Mutating a nanobody against a UrcA family protein from Burkholderiales

Target sequence: MEAVSVQYMKIKSGLVWAGLWWALVPHANAVIGPYPTIRVKELPDPLRSVWVELKPEMTPMSHCAVAFDSHTDGEKMLIRCSIHIKMSAEGERRAMRYCEEKRAEKNIKAPCRLVQE

Starting nanobody, numbered sequentially rather than by an antibody scheme: QVQLQESGGGLVQAGGSLRLSCAASGSIFSIYLMGWYRQAPGKEREFVATITPDGRTRYADSVKGRFTISRDNAKNTVYLQMNSLKPEDTAVYYCAVLNRPGRDRFDFFFYWGQGTQVTVSS

Here is the predicted structure of the unmutated complex.
């Protein structure tokens, strides 16, 4: 996965990531905010339990990203967290990046979302 | 990647006991959380028990007093002692871990295994 140059804009139409634009020079690093969110109480029980157990280790700059297609298919659930990080924006980027990488690997259809209380 | 190997499942009569074990291997720097989840047919996968490296435990209300979770940090292995089993405990039981895969202390990755069937007959 290749980082695209300095393009940080989302464009309503023609969004490259929706297409088959392999010929462009994408770079692995471009997961661009703002990111979609989901509230803790909306999580499937297994993912919520991880959040609850990890919460004492978290700071305001810590972030978790989750993806799941249903509340019943555990094979299609994931959570990735970045904690102990010193900058909130970096924590968001890391959590979302690791979540999206694993989501692709597991073929989860729903996009990754940052967990909010 | 982390691999999880569950064992100890089976068929048991109500009132009986089983002991589940699960060993984690692979790209492990340190495991923060180990635990067990379960899923009965047609139901959501639910929390059963978790344990931290220093031995703090949490249990679902439905299993408190009957199930005991423990871990061996040196072996990266978690156990679930299941006593006074009831038919409603019938489910696939999944081992789970929250792993820190490298010296980078920022990231925690959650994994679970393929599960082991526990069937409690009346």

All structures and effects here were predicted by a model, and none was tested experimentally.

Trial 1. Leu33His + Phe109Tyr + Phe110Glu went into the starting binder, the first reference. Leu33 lay against target Glu53. In CDR3, Phe109 touched target Arg80 and Tyr98, while Phe110 covered Val50 and Ile79 and made a backbone hydrogen bond to Arg80. This variant lost much of its predicted affinity and had no reliable pose. Putting a charge on the hydrophobic Val50/Ile79 patch was a plausible cause.

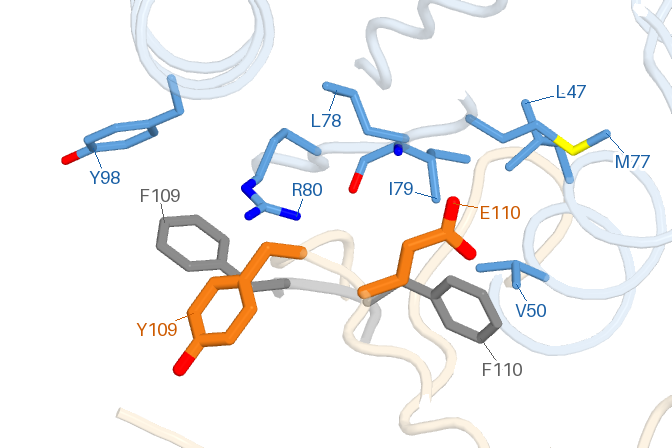
Phe109Tyr + Phe110Glu laid onto the reference pose near target Val50, Ile79, Arg80 and Tyr98, with old side chains gray, new ones orange and target residues blue. Throughout, dashed lines are the polar contacts of just the one model drawn; the text follows the consensus of the predictions, so the two can differ.

Trial 2. Thr50Arg + Asp107Tyr + Phe110Gln changed Phe110, a threonine hydrogen-bonded to target Glu53, and an aspartate that bonded to target Ser82, Tyr98 and Arg94. The model expected greatly diminished binding and could not place the binder with confidence. Both failed variants had made position 110 polar, though the larger side chains at 50 and 107 may also have mattered.

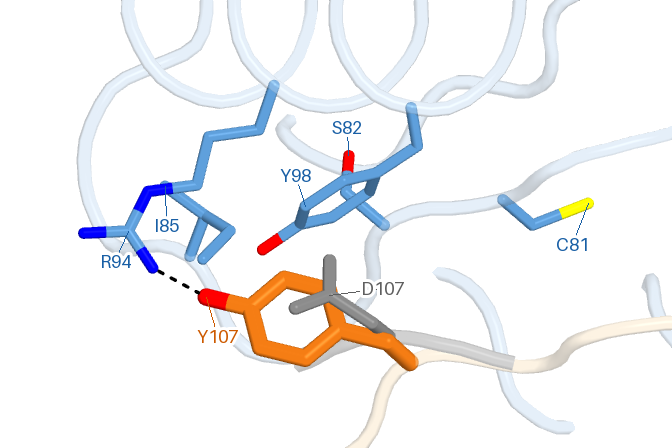
Asp107Tyr near target Ser82, Arg94 and Tyr98.

Trial 3. Phe108Tyr + Phe110Leu altered the ring over target Val50 and Ile79, plus one that touched target Leu54 and Ile83 and paired its backbone with Cys81. With these mutations, the target was predicted to find the binder a tighter partner, and this became the reference. Leu110 still covered Val50 and Ile79, suggesting that an aliphatic side chain was enough there. Tyr108 kept Cys81 and Ile83 but left Leu54. Elsewhere, binder Arg56 gained a salt bridge to target Glu53, and Asp107 lost its hydrogen bond to target Tyr98.

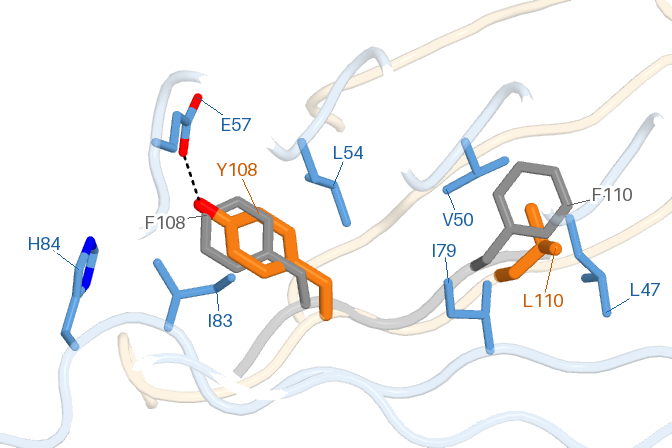
Phe108Tyr + Phe110Leu among target Val50, Leu54, Ile79 and Ile83.

Trial 4. Asp104Leu + Asp107Asn + Phe109Arg replaced an aspartate that grazed target Tyr98, another that rested on it, and the ring against target Arg80. Compared with the reference, the set was predicted to reduce affinity sharply. Asn107 stayed on Tyr98 and Leu104 made no lasting contact. Arg109 sat close to Arg80, where like charges probably repelled, and the binder's Arg56 salt bridge disappeared.

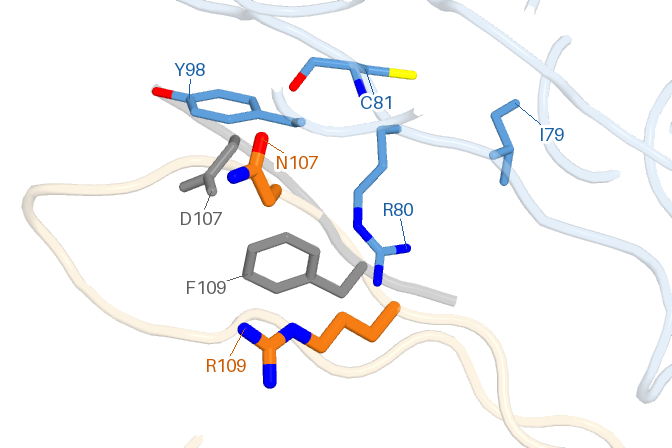
Asp107Asn + Phe109Arg beside target Arg80 and Tyr98.

Trial 5. Ser30Asn + Phe106Tyr + Tyr108Phe came next. Ser30 had no stable target contact, Phe106 touched target His84 and Ile85 with its backbone bonded to Ile83, and Tyr108 engaged target Cys81 and Ile83. Placed in the reference, these mutations left predicted binding about where it was, so the reference stood. Both new rings kept those contacts, Tyr106 added packing on Ile83, and Asn30 stayed free. Preserving ring shapes and backbone pairing probably explained the tolerance.

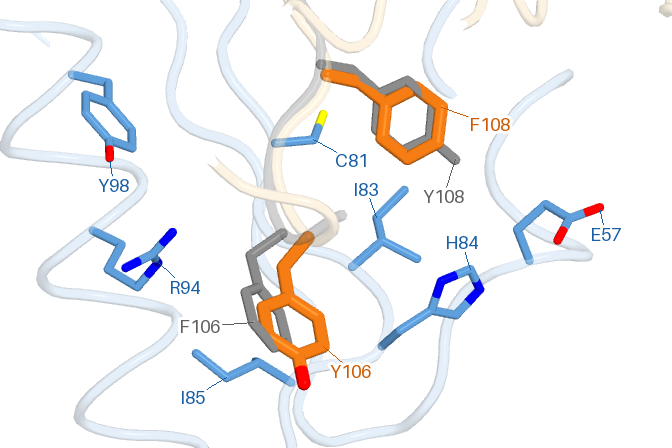
Phe106Tyr + Tyr108Phe along target Cys81, Ile83, His84 and Ile85.

Trial 6. Tyr32Phe + Leu33Val + Tyr108His changed the residue on target Cys81 and Ile83, together with two in CDR1: Tyr32 on target Leu54 and Glu57, and Leu33 on Glu53. The calculations indicated that this strongly disfavored complex formation. No dependable pose emerged. A shorter side chain at 33 or a more polar ring at 108 could have weakened packing.

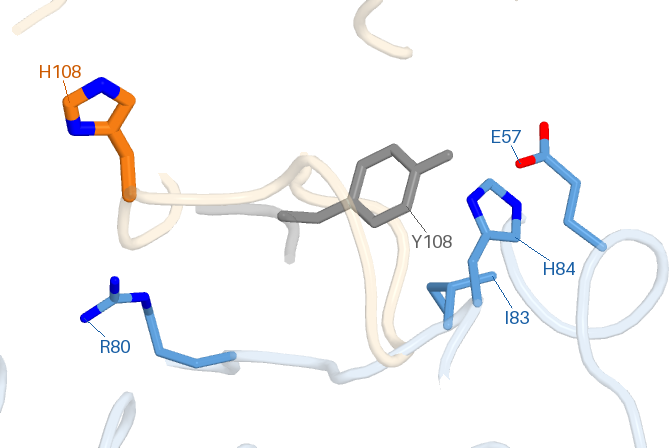
Tyr108His laid onto the reference pose near target Ile83 and His84.

Trial 7. Tyr32Phe + Phe106Asp + Asp107Leu exchanged the rings on target Leu54/Glu57 and His84/Ile85, and the aspartate on target Tyr98. The variant gained predicted affinity and became the reference. Phe32 kept the tyrosine's contacts, while Asp106 kept the phenylalanine's and added a salt bridge to target Arg94. Leu107 nestled among target Cys81, Ser82, Arg94, Ala95 and Tyr98. It probably filled this niche between strand and helix better than a charged group, although the credit could not be divided.

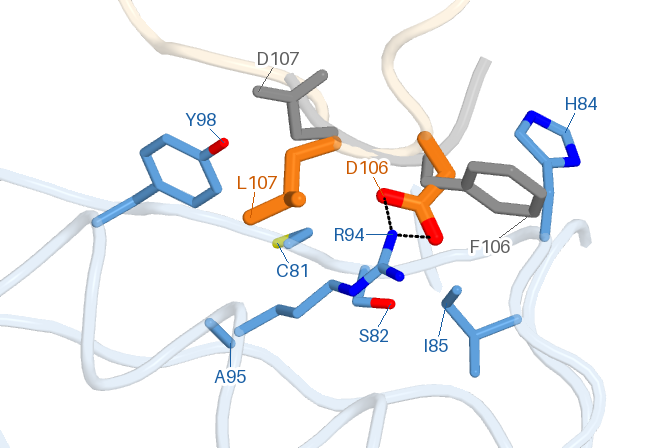
Phe106Asp + Asp107Leu around target Cys81, Ser82, Ile85, Arg94 and Tyr98.

Trial 8. Thr57Ile + Arg58Asn + Phe109Asp replaced a non-contacting threonine, an arginine salt-bridged to target Glu53, and the ring on target Arg80 and Tyr98. Given these mutations, the model expected diminished binding. Ile57 stayed off the target, Asn58 hydrogen-bonded to Glu53, and Leu107 lost target Ser82. Asp109 formed a salt bridge with Arg80 but gave up Tyr98, so an exposed ion pair may have been poor compensation for aromatic packing.

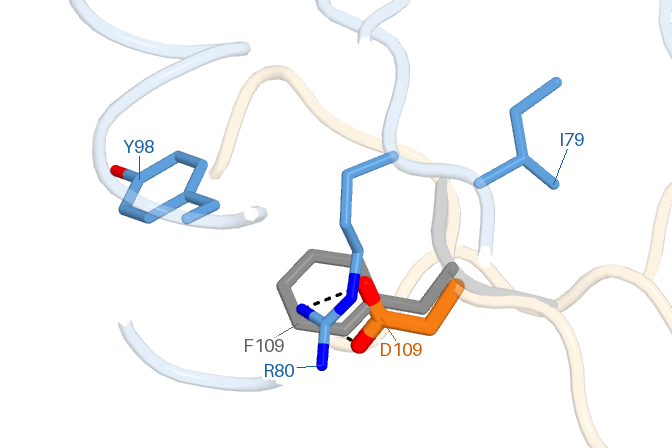
Phe109Asp near target Arg80 and Tyr98.

Trial 9. Leu107Ile + Tyr108Phe + Leu110Glu involved the leucine in the niche by target Tyr98, the tyrosine on target Cys81 and Ile83, and the leucine over target Val50 and Ile79. The target was predicted to find this binder a much looser partner. Glu110 bonded to target Arg80 and the Ile79 backbone but abandoned Val50, which again suggested a need for hydrophobic cover. Phe108 held its contacts, Ile107 lost target Arg94 and Ala95, and the binder's Arg56 salt bridge broke.

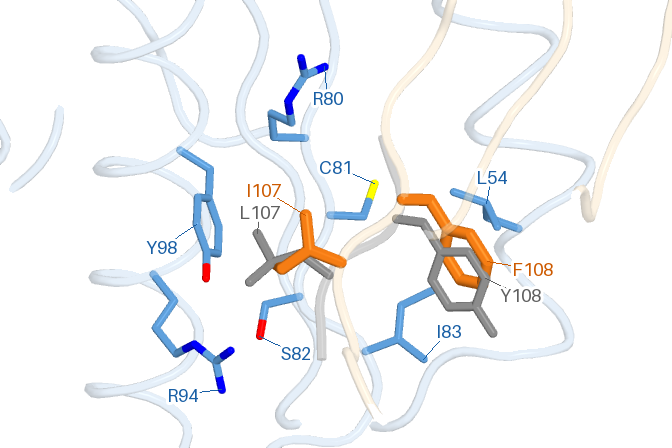
Leu107Ile + Tyr108Phe near target Cys81, Ser82, Ile83 and Tyr98.

Trial 10. Arg56Leu + Arg100Lys substituted the CDR2 arginine paired with target Glu53 and a CDR3 arginine that brushed target His84. Relative to the reference, the pair was predicted to reduce affinity greatly. Neither new residue held on to the target. Binder Thr50 picked up a hydrogen bond to Glu53, but that apparently did not replace the salt bridge.

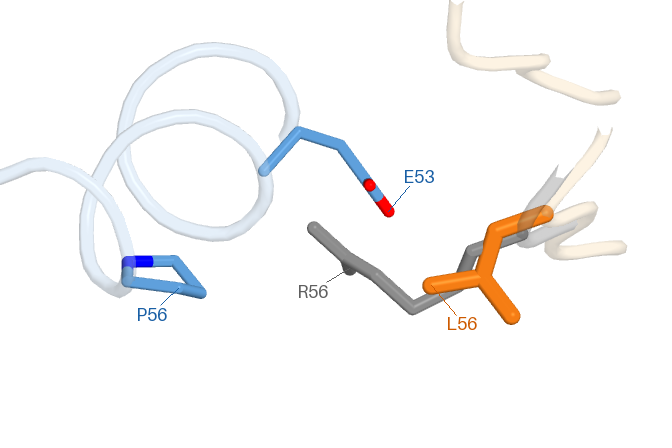
Arg56Leu near target Glu53 and Pro56.

Trial 11. Arg100Asn + Phe109Tyr changed the light contact with target His84 and the ring on target Arg80 and Tyr98. In the reference, they shifted predicted binding unfavorably. Tyr109 kept both partners, and Asn100 had none. So small a change in contacts did not clearly explain the loss.

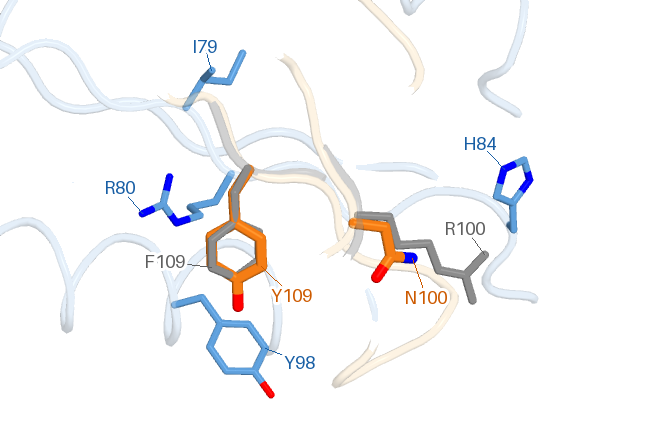
Arg100Asn + Phe109Tyr with target Arg80, His84 and Tyr98.

Trial 12. Arg56Tyr + Tyr108Ser swapped out the arginine on target Glu53 and the ring on target Ile83, whose backbone paired with Cys81. By calculation, complex formation was heavily disfavored. Tyr56 found no stable partner. Ser108 made only a backbone hydrogen bond to target Arg80, and Asp106 lost its backbone bond to Ile83. The ring may have been holding CDR3 in register with the target strand, though the lost salt bridge could also have contributed.

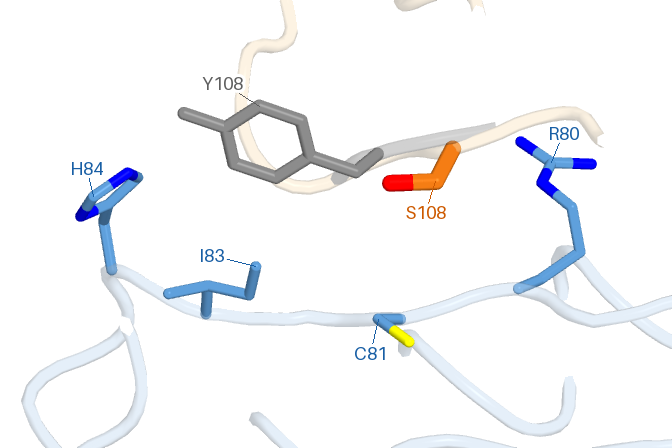
Tyr108Ser beside target Arg80, Cys81 and Ile83.

Trial 13. Phe32Gly + Leu33Thr + Arg100Lys altered the CDR1 pair lying on target Leu54/Glu57 and Val50/Glu53, plus the arginine grazing target His84. The variant suffered a large drop in predicted affinity. Gly32 lost contact, Thr33 kept only Glu53, and Lys100 still grazed His84. The binder's Arg56 salt bridge and Phe109's contact with target Tyr98 also went. Stripping hydrophobic bulk from the target helix likely loosened the wider interface.

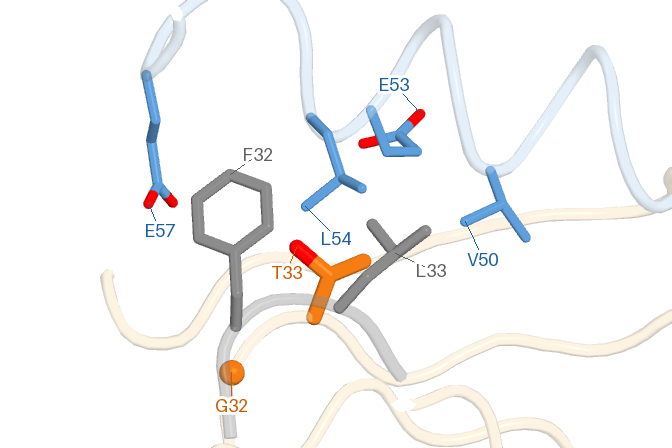
Phe32Gly + Leu33Thr facing target Val50, Glu53, Leu54 and Glu57.

Trial 14. Arg58Asn + Arg103Gly + Phe109Asn replaced an arginine paired with target Glu53, another with no lasting contact, and the ring on target Arg80 and Tyr98. The model expected weaker binding. Asn58 hydrogen-bonded to Glu53, Gly103 stayed free, and Asp106 gained hydrogen bonds to the target backbone. Asn109 bonded to Arg80 but missed Tyr98. As in trial 8, the missing ring was a plausible cause, but both trials also carried Arg58Asn.

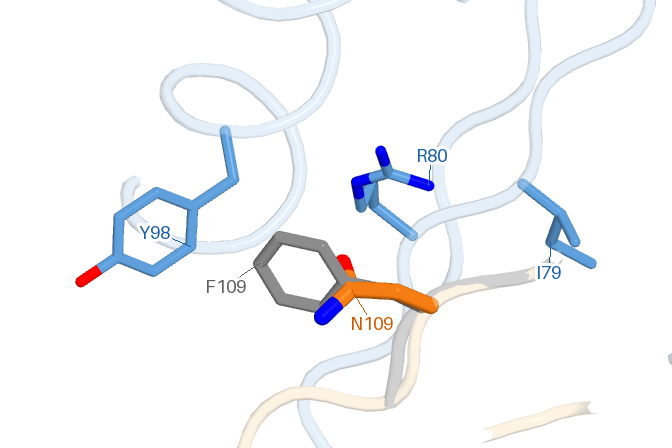
Phe109Asn near target Arg80 and Tyr98.

Trial 15. Phe32Tyr + Tyr108Phe added a hydroxyl to the ring on target Leu54 and Glu57 and removed one from the ring on target Ile83. The prediction was that the target would find this a looser partner. Both residues kept their contacts, including the backbone bond from 108 to target Cys81, so the reason remained unclear.

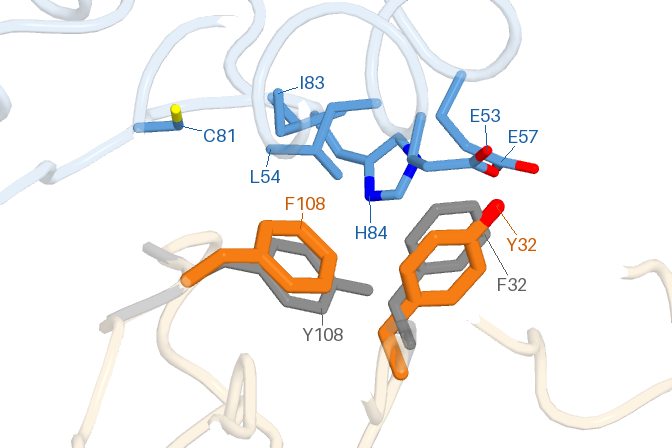
Phe32Tyr + Tyr108Phe near target Leu54, Glu57, Cys81 and Ile83.

Trial 16. Asp106Pro + Tyr108Phe + Phe109Glu changed the aspartate on target Ile83, His84, Ile85 and Arg94, the tyrosine on Cys81 and Ile83, and the ring on Arg80 and Tyr98. Against the reference, they were predicted to reduce affinity substantially. Pro106 retained only the backbone bond to Ile83. Phe108 touched target Leu54 and Ile83 but lost the Cys81 bond, and Glu109 traded Tyr98 for a salt bridge to Arg80. These losses together probably weakened CDR3's hold.

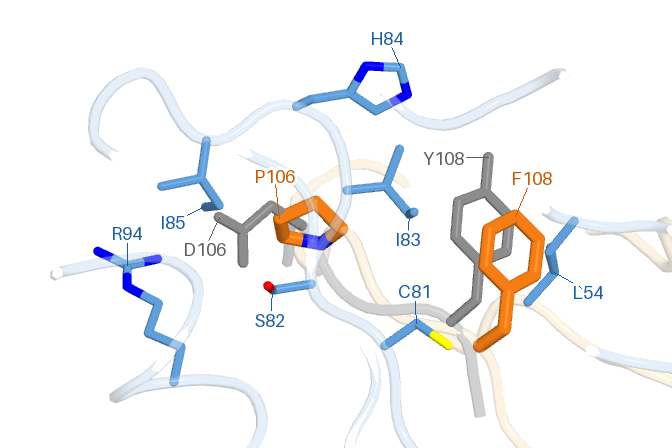
Asp106Pro + Tyr108Phe along target Cys81, Ile83, Ile85 and Arg94.

Trial 17. Arg56Met + Arg100Lys + Asp106Thr replaced the residues salt-bridged to target Glu53 and Arg94, and the one brushing target His84. Introduced into the reference, they shifted predicted binding far in the unfavorable direction. Met56 and Lys100 made no lasting contact, while Thr106 kept target Ile83, His84 and Ile85 but not Arg94. The missing ion pairs likely outweighed new contacts from binder Thr50, Tyr108 and Leu110.

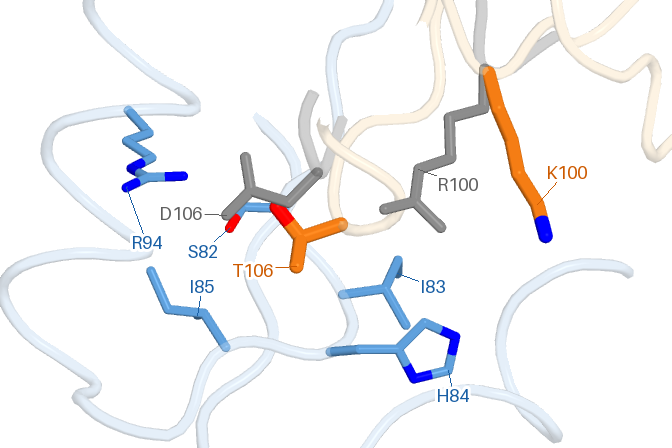
Arg100Lys + Asp106Thr near target Ile83, His84, Ile85 and Arg94.

Trial 18. Arg58Ser + Asp106Pro + Leu107Ile changed one of the arginines on target Glu53, the aspartate linking target Ile83, His84 and Ile85 with Arg94, and the leucine in the adjacent niche. The calculations indicated that this favored complex formation, making it the new reference. Ser58 hydrogen-bonded to Glu53, and Pro106 touched only Ile85. Ile107 contacted target Arg80, Cys81, Ser82, Arg94 and Tyr98, while binder Arg105 settled against Tyr98. Proline and isoleucine may have stiffened the loop in a suitable shape. Each had appeared in a losing variant, so their effect seemed to depend on the accompanying mutations.

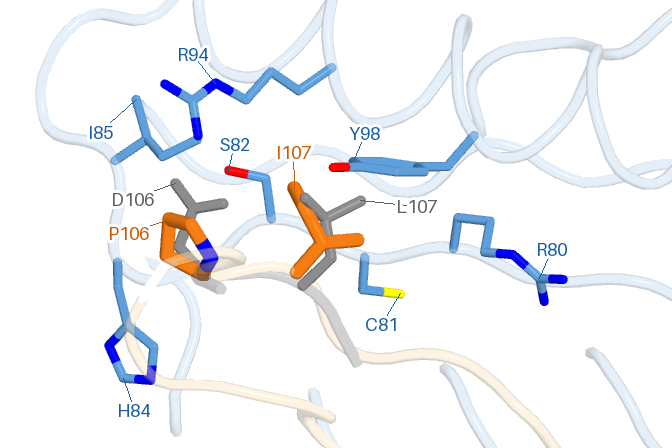
Asp106Pro + Leu107Ile among target Arg80, Cys81, Ser82, Ile85, Arg94 and Tyr98.

The trial 18 design was the best overall, with a confidently modelled interface and far better predicted binding than the start. It carried Tyr32Phe + Arg58Ser + Phe106Pro + Asp107Ile + Phe108Tyr + Phe110Leu.

Final sequence: QVQLQESGGGLVQAGGSLRLSCAASGSIFSIFLMGWYRQAPGKEREFVATITPDGRTSYADSVKGRFTISRDNAKNTVYLQMNSLKPEDTAVYYCAVLNRPGRDRPIYFLYWGQGTQVTVSS

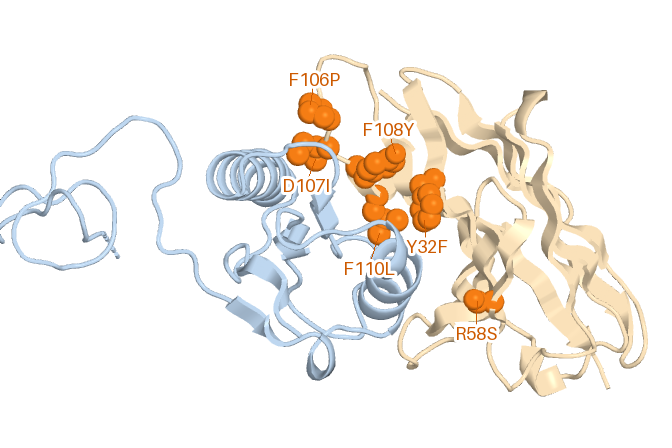
The final complex, with the target pale blue, the binder pale orange and side chains that differ from the start as orange spheres.

For this target, the predictions favored a largely hydrophobic CDR3 paired with the strand around target Cys81. That meant leucine or isoleucine at binder position 107, in the niche by target Tyr98, and tyrosine at 108, against target Ile83. It also meant phenylalanine at 109, across target Arg80 and Tyr98, and leucine at 110, over target Val50 and Ile79. Position 106 accepted quite different side chains, depending on context.

Along the target's Val50 to Glu57 helix, the model preferred bulky, hydrophobic Phe32 and Leu33 on the binder, with Arg56 pairing with target Glu53, while serine sufficed at 58. Binder framework residues Tyr37, Gln39, Glu44, Arg45, Phe47 and Trp112, never mutated, supplied further contacts around target Pro46, Ser49 and Thr72.

The predictions argued against polar or charged residues at binder positions 109 and 110, even ones that bonded to target Arg80, and against shrinking 32, 33 or 108. Every variant that replaced Arg56 or Arg100 also fared worse. Because mutations always came in groups, these preferences were inferred from recurring patterns rather than isolated effects.